The target is the carrier domain of probable polyketide synthase 17 from Dictyostelium discoideum.

Target sequence: GDSGSTQAKVISTISELLSIHPSKLNLDTRLKDYGIDSLLTVQLKNWIDKEFTKNLFTHLQLSSSSINSIIQRISSKS

Starting antibody Fv, with heavy (HC) and light (LC) chains each numbered sequentially: VH: QVQLVQSGAEVKKPGSSVKVSCKASGYNFTYSYISWVRQAPGQGLEYLGIIALLSDTTNYNEKFKGRVTITADKSTSTAYMELSSLRSEDTAVYYCARLPSSSKYRPPEDPVWGQGTMVTVSS VL: DVVMTQSPLSLPVTLGQPASISCRSSQSLDDGYGYDDLYWFQQRPGQSPRRLIYKASNRDSGVPDRFSGSGSGTDFTLKISRVEAEDVGVYYCMQNQNLQQTFGQGTKLEIK

The predicted pose of the binder on its target:
């Protein structure tokens, strides 16, 4: 898909994983500042690896990333 | 109501395989983990493996590597655990469980265990 | 593999008195995300296990406040401030690092 499709897919998935309505997500907040745990981080990383680019993030890089930076990195590599 | 309903009891011969189903209802199956745990008579709990439904990623207890296969069918919200090359020591109650993760803003959903499936392996 | 060691394995308690169960792991359960990846389960006779405590110290919904978890790193404790008859059962600690779950041996709580 295009970058708009990527953005929608990533926001929707993170919204579901965090149980936060998309309209209430702050796209510049780091995932670790949402208090994400290791299980959620593993699930998200595995999903990105399957849906986009394998090993685009380590677990630490992913948890330290904001939603916007995740989208940007996915879009720049696809 | 969040529920995990497992398939019925099975009696198996050594060397055969068993496949236990675990049907989920009342929540969004895709965004969860399903783990499998067993309990031999009079014994404690033993982990078999887990599936992350979003990515279909599995992780297995090394003790059972090569004998356990965990799969899922998202269209029916059903997870499966297959144990092959059965031995008498595999006689146990097999449980599936939803082990939800948490975050600062996601209160943990109550963990739900299936009712258990007795698997008896005998000659 | 991470070994989980519980003590005591048998815990007879007088109704209304406190109970304490210890769980020690062979390596630190700090997950690097600010949590200890340690969980406590209760299994009443003839029932499926029920989670009581997640992330070492957080009670699950519907768990009475007489249950509390504490500890960090390698040493964890489950406490029951006043044991009630319905608390009879086996209690397990579990760790979940790297999705490689291991359980303690269990502690059988009985009313004496």
């Amino acid at each position: 898909g295009d970058s708009g499709s990527t953005q929608a897919k990533v926001i929707s998935t993170i919204s579901e994983l965090l149980s936060i309505h998309p309209s209430k997500l702050n796209l510049d907040t780091r995932l670790k500042d949402y208090g994400i745990d290791s299980l959620l981080t593993v699930q998200l990383k595995n999903w990105i690896d399957k849906e986009f680019t394998k090993n685009l993030f380590t677990h630490l890089q992913l948890s330290s990333s904001s939603i916007n930076s995740i989208i940007q990195r996915i879009s720049s590599k696809s | 109501q969040v529920q995990l309903v497992q398939s019925g009891a099975e009696v198996k011969k050594p060397g055969s395989s068993v496949k236990v189903s675990c049907k989920a209802s009342g929540y969004n199956f895709t965004y969860s983990y399903i783990s499998w745990v067993r309990q031999a008579p009079g014994q404690g709990l033993e982990y078999l493996g887990i599936i992350a439904l979003l990515s279909d990623t599995t992780n297995y207890n090394e003790k059972f590597k090569g004998r356990v296969t965990i799969t899922a069918d998202k269209s029916t919200s059903t997870a499966y655990m297959e144990l092959s090359s059965l031995r008498s020591e595999d006689t146990a109650v097999y449980y599936c469980a939803r082990l939800p993760s948490s975050s600062k803003y996601r209160p943990p959903e109550d963990p739900v265990w299936g009712q258990g499936t007795m698997v008896t392996v005998s000659s | 593999d991470v070994v989980m060691t519980q003590s005591p394995l048998s815990l007879p308690v007088t109704l209304g008195q406190p109970a304490s169960i210890s769980c020690r792991s062979s390596q630190s359960l700090d997950d690097g995300y600010g949590y200890d990846d340690l969980y406590w389960f209760q299994q009443r006779p003839g029932q499926s296990p029920r989670r009581l405590i997640y992330k070492a110290s957080n009670r699950d919904s519907g768990v009475p406040d007489r249950f509390s978890g504490s500890g960090s790193g390698t040493d964890f404790t489950l406490k029951i401030s006043r044991v009630e008859a319905e608390d009879v059962g086996v209690y397990y600690c579990m760790q979940n690092q790297n999705l490689q779950q291991t359980f303690g041996q269990g502690t059988k709580l009985e009313i004496k």

Every structure and binding outcome here comes from prediction, and none has been measured.

## Mutant 1: HC S102M and LC L99Y

With HC S102M and LC L99Y, the binder is likely on par with the starting sequence, which remains the working design. HC M102 keeps the serine's backbone hydrogen bonds to target D37 and adds packing against it. LC Y99 touches target V42, as the leucine does, and also reaches target L39. The extra contacts bring no net benefit.

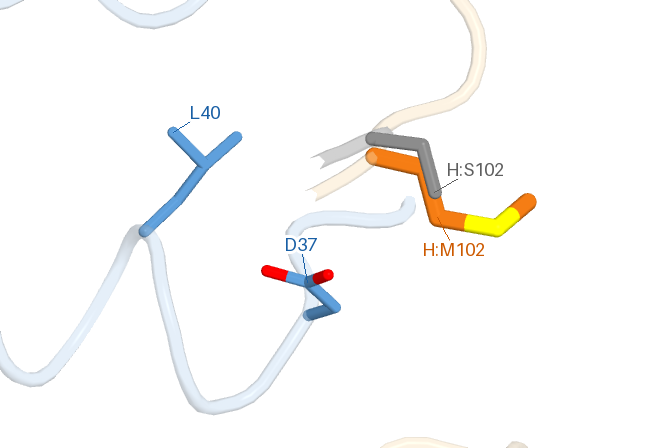
HC S102M beside target D37 and L40, with the old side chain gray, the new one orange and target residues blue. Each close-up shows one of several predicted models, with close polar atoms joined by dashes; the text counts only contacts that most of the models share.

## Mutant 2: HC S32R

HC S32R is predicted to underperform the working design. The serine only grazes target Q43, whereas arginine hydrogen-bonds to target S19 and the backbone of target E16. However, HC S102 loses its bond to the backbone of target D37, and HC R106 its bond to that of target L17. The long side chain may gain its partners at the expense of CDR-H3.

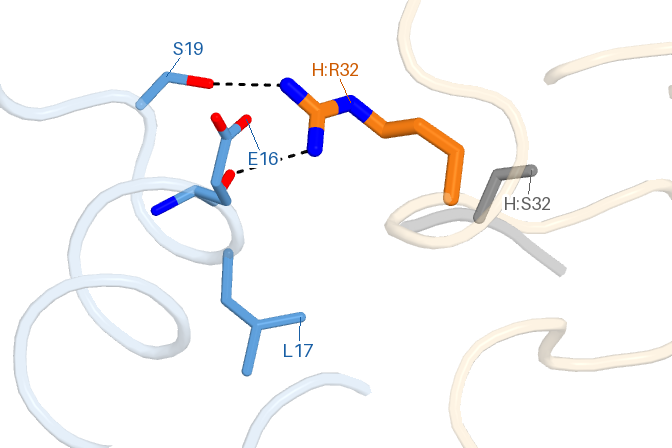
HC S32R with target E16, L17 and S19.

## Mutant 3: HC S55N

Next to the working design, the HC S55N mutant is expected to bind far worse. The serine, in CDR-H2, rests against target N46. With asparagine the complex cannot be modelled reliably, so a lack of room for the larger amide is only a possible explanation.

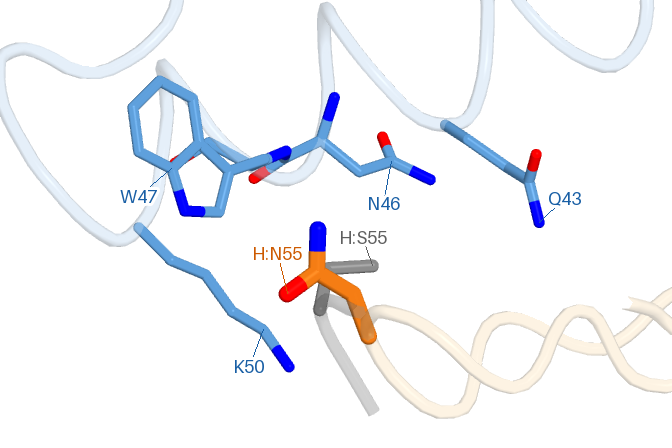
HC S55N with target Q43, N46, W47 and K50.

## Mutant 4: HC Y33R

The predicted outcome of HC Y33R is a loss of binding. This CDR-H1 tyrosine lies against target L39 and Q43 and hydrogen-bonds to the backbone of the former. Arginine keeps both neighbours but bonds to target Q43 instead, while LC D31 loses contact with target S38. A charged group may be poorly suited to the surface beside a leucine.

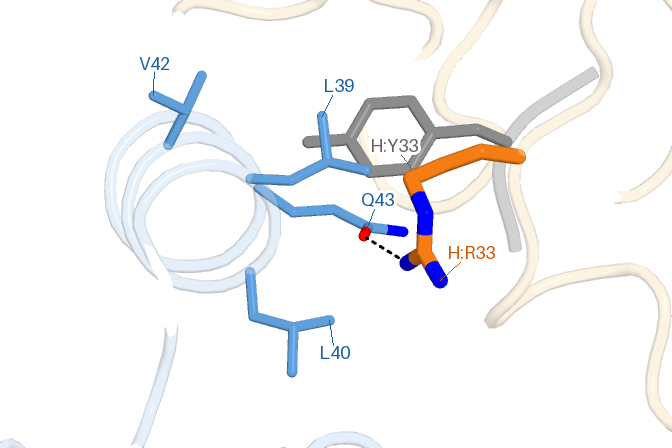
HC Y33R with target L39, L40, V42 and Q43.

## Mutant 5: HC L54F and LC Y33N

When HC L54F and LC Y33N are applied, predicted binding weakens sharply. HC L54, in CDR-H2, nestles among target L17, Q43 and W47, and LC Y33, in CDR-L1, covers target S38, T41 and S63. The mutant has no trustworthy bound structure. Crowding at the first site or lost packing at the second could be responsible.

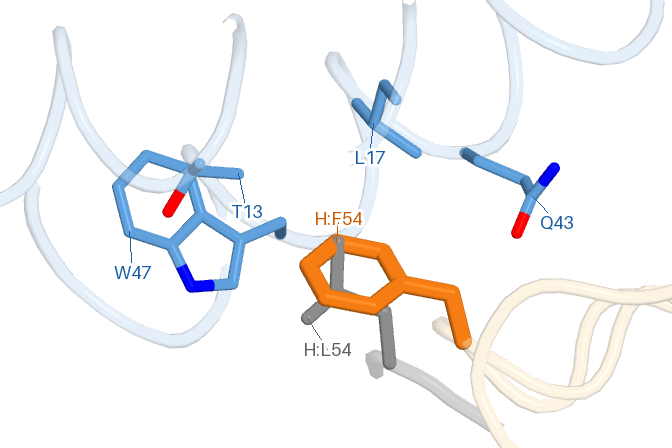
HC L54F with target T13, L17, Q43 and W47.

## Mutant 6: HC L54H and HC Y105W

If HC L54H and HC Y105W are applied, binding is expected to drop steeply. Histidine brings a polar ring to the leucine's largely hydrophobic site, and tryptophan enlarges a CDR-H3 residue that lies against target I20 and Y34. No dependable placement emerges, and the two effects cannot be separated.

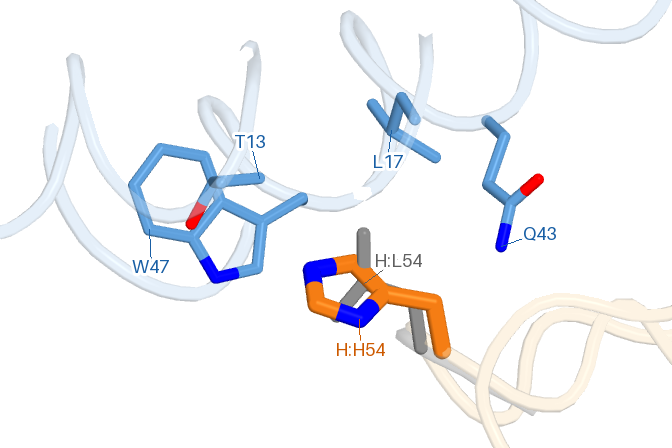
HC L54H with target T13, L17, Q43 and W47.

## Mutant 7: LC N96D

LC N96D likely makes a poorer binder than the working design. Both side chains at this CDR-L3 position merely brush target L39. The losses appear in CDR-H3, where HC S101 leaves target L40 and HC S102 loses its bond to the backbone of target D37. This suggests an indirect effect of the added charge.

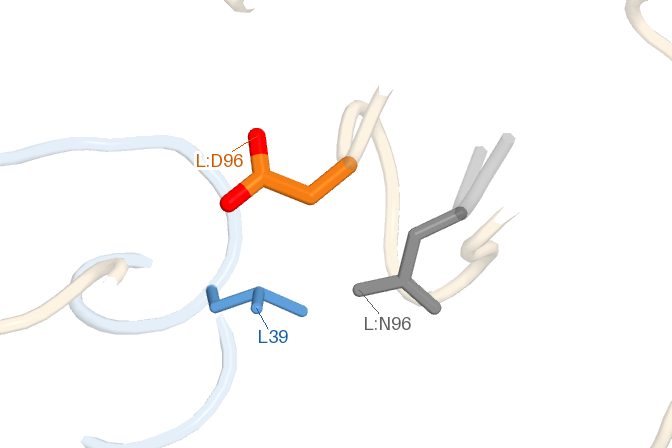
LC N96D with target L39.

## Mutant 8: HC S102H and HC K104A

The mutant carrying HC S102H and HC K104A is predicted to perform like the working design. Histidine trades the hydrogen bonds to target D37 for packing against it. Alanine gives up the lysine's packing against target Y34 but keeps the bond between their backbones. The lysine side chain appears dispensable here, unless the two changes offset each other.

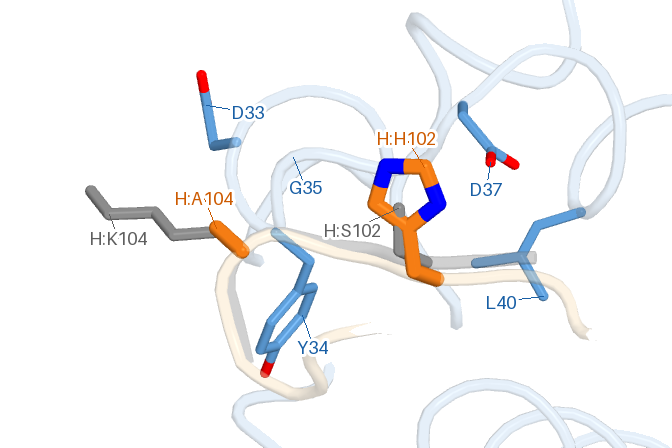
HC S102H and HC K104A with target D33, Y34, G35, D37 and L40.

## Mutant 9: HC L54Y

Compared with the working design, HC L54Y is predicted to bind far worse. The leucine's fit among target L17, Q43 and W47 gives way to a complex too uncertain to interpret. This change stands alone, so it shows that HC position 54 is itself sensitive, probably to the size and shape of its side chain.

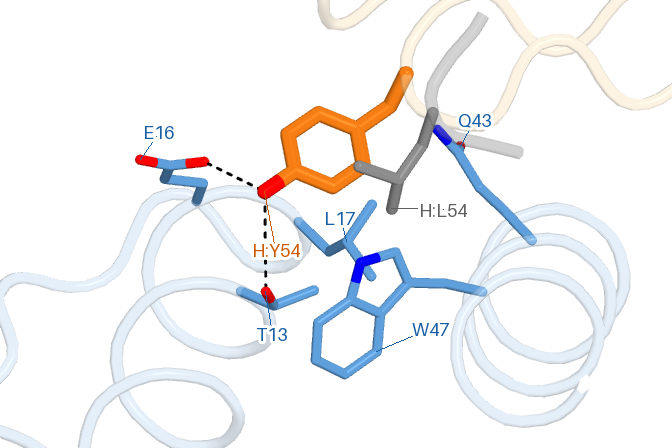
HC L54Y with target T13, E16, L17, Q43 and W47.

## Mutant 10: HC R106M

The computed result of HC R106M is weaker binding. The CDR-H3 arginine touches target S19 and hydrogen-bonds to the backbone of target L17. Methionine lies against target S19 and I20 but lacks that bond, and HC S101 and S102 each lose a contact too. Nonpolar packing seems a poor substitute for a hydrogen-bond donor here.

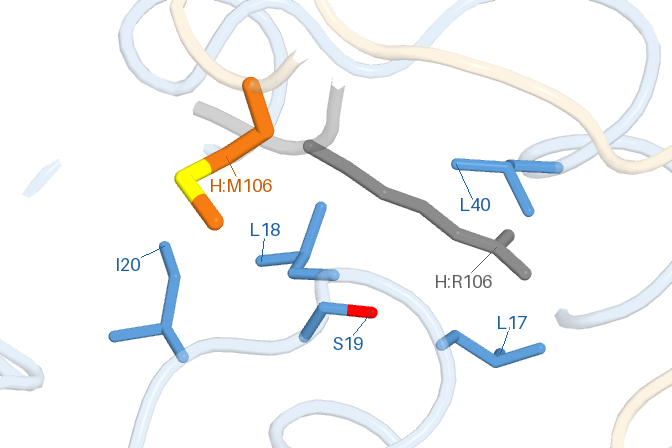
HC R106M with target L17, L18, S19, I20 and L40.

## Mutant 11: HC S101D

With HC S101D, binding is expected to persist about unchanged. The CDR-H3 serine sits against target L39 and L40, while aspartate makes no consistent contact with the target. The serine's packing apparently contributes little.

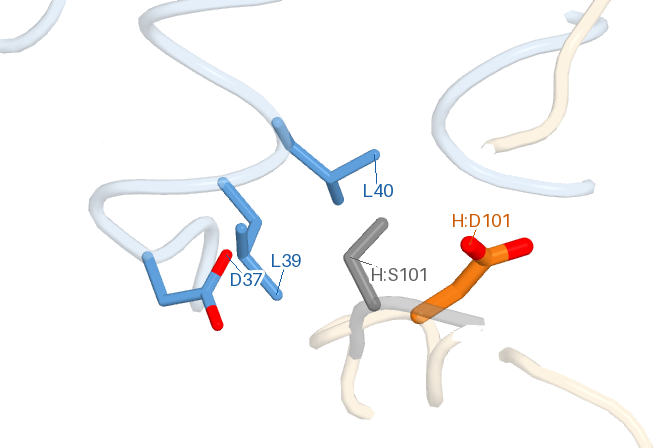
HC S101D with target D37, L39 and L40.

## Mutant 12: HC Y33V

If HC Y33V is applied, predicted binding goes up. Valine gives up the tyrosine's hydrogen bond but still meets target L39 and Q43. HC L54 gains contact with target T13, HC T57 loses its packing against target N46, and HC K74 no longer sits near the like charge of target K50. A compact nonpolar residue may let the heavy chain settle better than tyrosine or arginine does. This mutant becomes the working design.

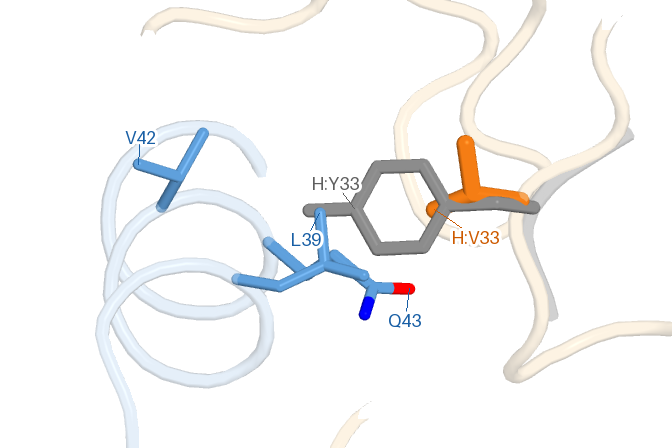
HC Y33V with target L39, V42 and Q43.

## Mutant 13: HC L54T and HC K104D

HC L54T with HC K104D likely gives a far poorer binder than the working design. Of the leucine's contacts with target T13, L17, Q43 and W47, threonine retains only the tryptophan. HC D104 keeps the backbone bond and packing with target Y34 and adds target G35. Lost packing at HC 54 fits that position's sensitivity, but the charge reversal near target D33 and D37 may also cost something.

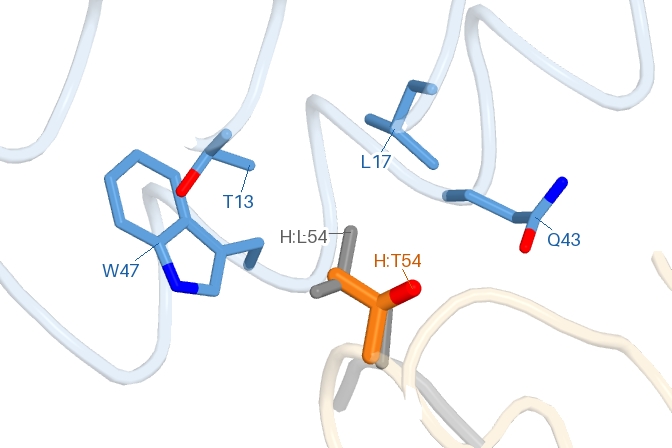
HC L54T with target T13, L17, Q43 and W47.

## Mutant 14: HC Y31H and HC S103V

Together, HC Y31H and HC S103V are predicted to underperform the working design by a wide margin. In CDR-H1, histidine keeps the tyrosine's contacts with target E16 and L17 and bonds to the glutamate, but loses target T13. HC S103 lightly touches several residues around the target's G35 loop, whereas valine presses against that glycine. Nearby, HC S102 and R106 lose their bonds to the backbones of target D37 and L17, with the arginine switching to target L18. The branched valine may displace CDR-H3, though neither change is tested alone.

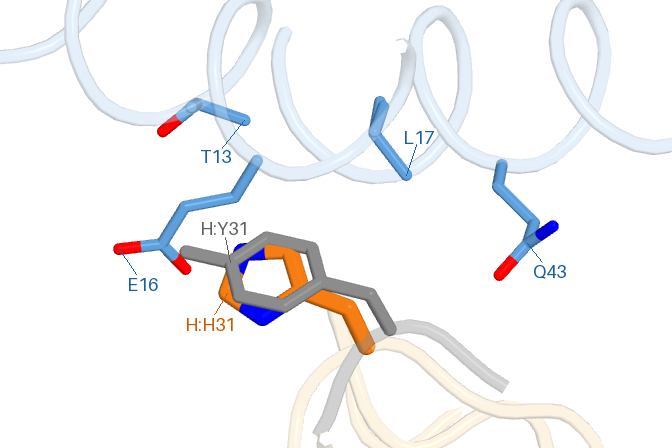
HC Y31H with target T13, E16, L17 and Q43.

## Mutant 15: HC S101N

Next to the working design, the HC S101N mutant is expected to bind equally well. Asparagine replaces the serine's packing against target L39 and L40 with a hydrogen bond to target Q43. Meanwhile HC V33 loses target L39, and HC S102 loses its bonds to target D37. The gain and losses plausibly cancel.

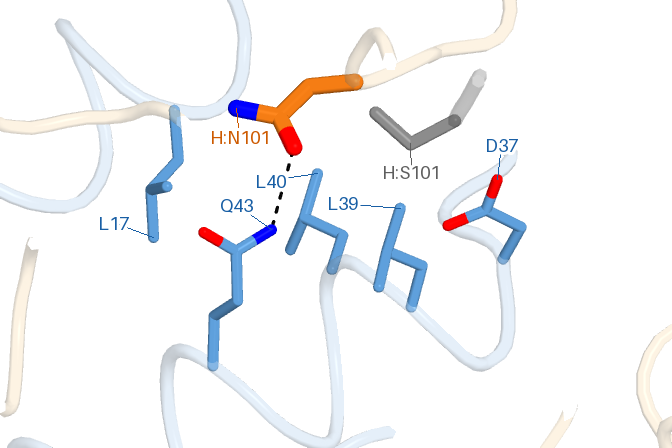
HC S101N with target L17, D37, L39, L40 and Q43.

## Mutant 16: HC S102M

The predicted outcome of HC S102M is a gain in binding. Methionine preserves the backbone hydrogen bonds to target D37 and adds packing against it, and LC D31 gains a bond to the backbone of target S38. Adding packing while keeping the bonds may be what helps. The same contacts at HC 102 bring no gain in mutant 1, which has tyrosines at HC 33 and LC 99, so the benefit seems to depend on context. HC S102M joins the working design.

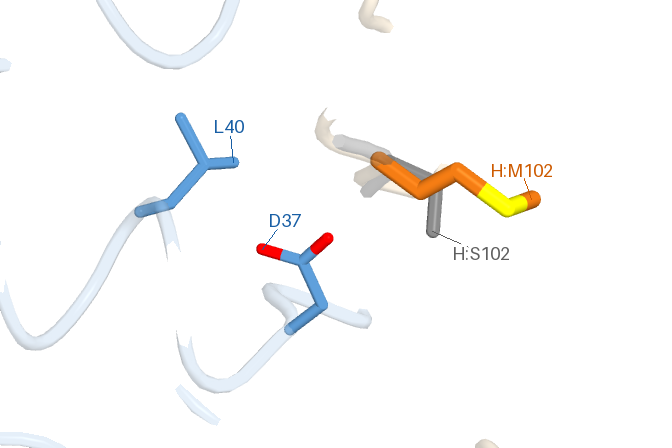
HC S102M with target D37 and L40.

## Mutant 17: HC L53P and HC S101N

When HC L53P and HC S101N are applied, binding is expected to strengthen. Neither leucine nor proline at HC 53 holds a lasting contact with the target. HC N101 keeps the serine's contact with target L40, drops target L39, and hydrogen-bonds to both target Q43 and the backbone of target L17. HC K104 gains a bond to the backbone of target D33. Against that, HC D56 loses its salt bridge to target K50, and HC M102 loses a hydrogen bond to target D37.

Asparagine alone is neutral in mutant 15. Proline may help by shaping CDR-H2, or HC M102 may position the asparagine better, so neither new change can take sole credit. Both are carried into the working design.

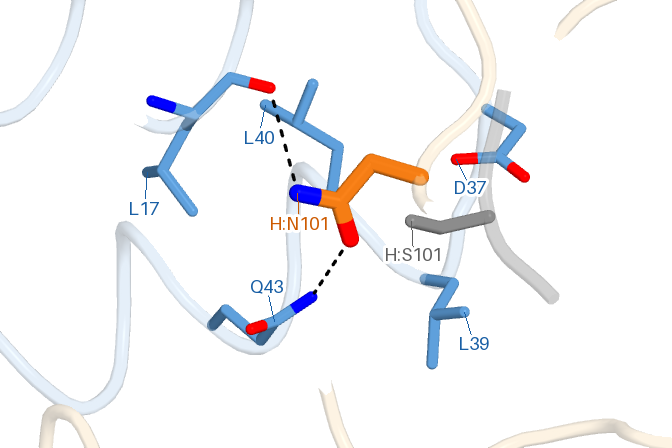
HC S101N with target L17, D37, L39, L40 and Q43.

## Mutant 18: LC D37M

If LC D37M is applied, predicted binding stays flat. The CDR-L1 aspartate hydrogen-bonds to target S38, while methionine leans against target D37. HC M102 loses its own packing there, and HC R106 loses a bond to target S19. The contacts seem to be redistributed without benefit, and the change is not kept.

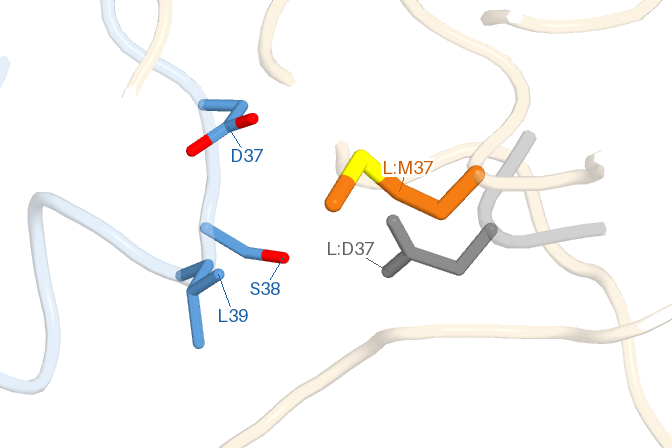
LC D37M with target D37, S38 and L39.

## The resulting design

The best design is mutant 17, which carries HC Y33V, L53P, S101N and S102M. It is predicted to bind far better than the start, and its interface is modelled with confidence.

Final sequence: VH: QVQLVQSGAEVKKPGSSVKVSCKASGYNFTYSVISWVRQAPGQGLEYLGIIAPLSDTTNYNEKFKGRVTITADKSTSTAYMELSSLRSEDTAVYYCARLPNMSKYRPPEDPVWGQGTMVTVSS VL: DVVMTQSPLSLPVTLGQPASISCRSSQSLDDGYGYDDLYWFQQRPGQSPRRLIYKASNRDSGVPDRFSGSGSGTDFTLKISRVEAEDVGVYYCMQNQNLQQTFGQGTKLEIK

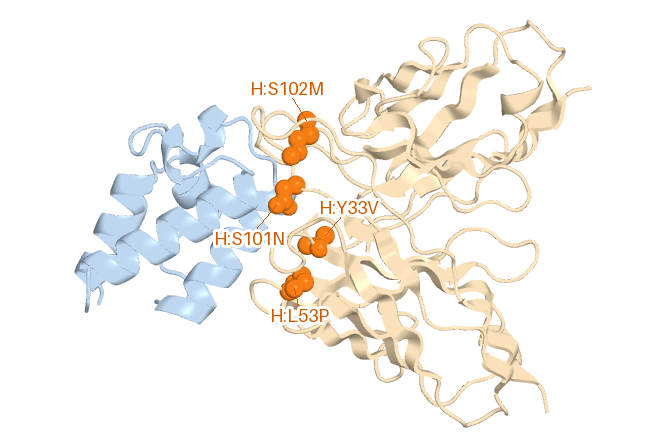
The whole final complex, with the target pale blue, the binder pale orange and the side chains that differ from the start as orange spheres.

## What this target wants from a binder

On the target's helices, the predictions favor closely fitted nonpolar side chains: leucine at HC 54 against target T13, L17 and W47, and valine at HC 33 against target L39 and Q43. Alongside them, HC Y31 covers target T13, E16 and L17, and a small serine at HC 55 meets target N46.

In CDR-H3, they favor a mix of hydrogen bonding and packing. Asparagine at HC 101, in the company of HC P53 and M102, bridges target L17 and Q43. HC M102 lies against target D37, HC Y105 covers target I20 and Y34, and HC R106 supplies a hydrogen bond to target S19. At HC 104, the backbone bond to target Y34 survives every side chain tried.

The light chain surrounds target D37 and S38 with the rings of LC Y33 and Y35, hydrogen bonds from LC D31 and LC D37, and a salt bridge from LC K55, though most of these are not tested individually.

The predictions argue against tyrosine at HC 54, asparagine at HC 55, arginine at HC 32 or 33, methionine at HC 106 and aspartate at LC 96. Every pair that replaces HC L54 also fares far worse, as does HC Y31H with S103V. A new contact is best judged together with what it displaces, especially along CDR-H3.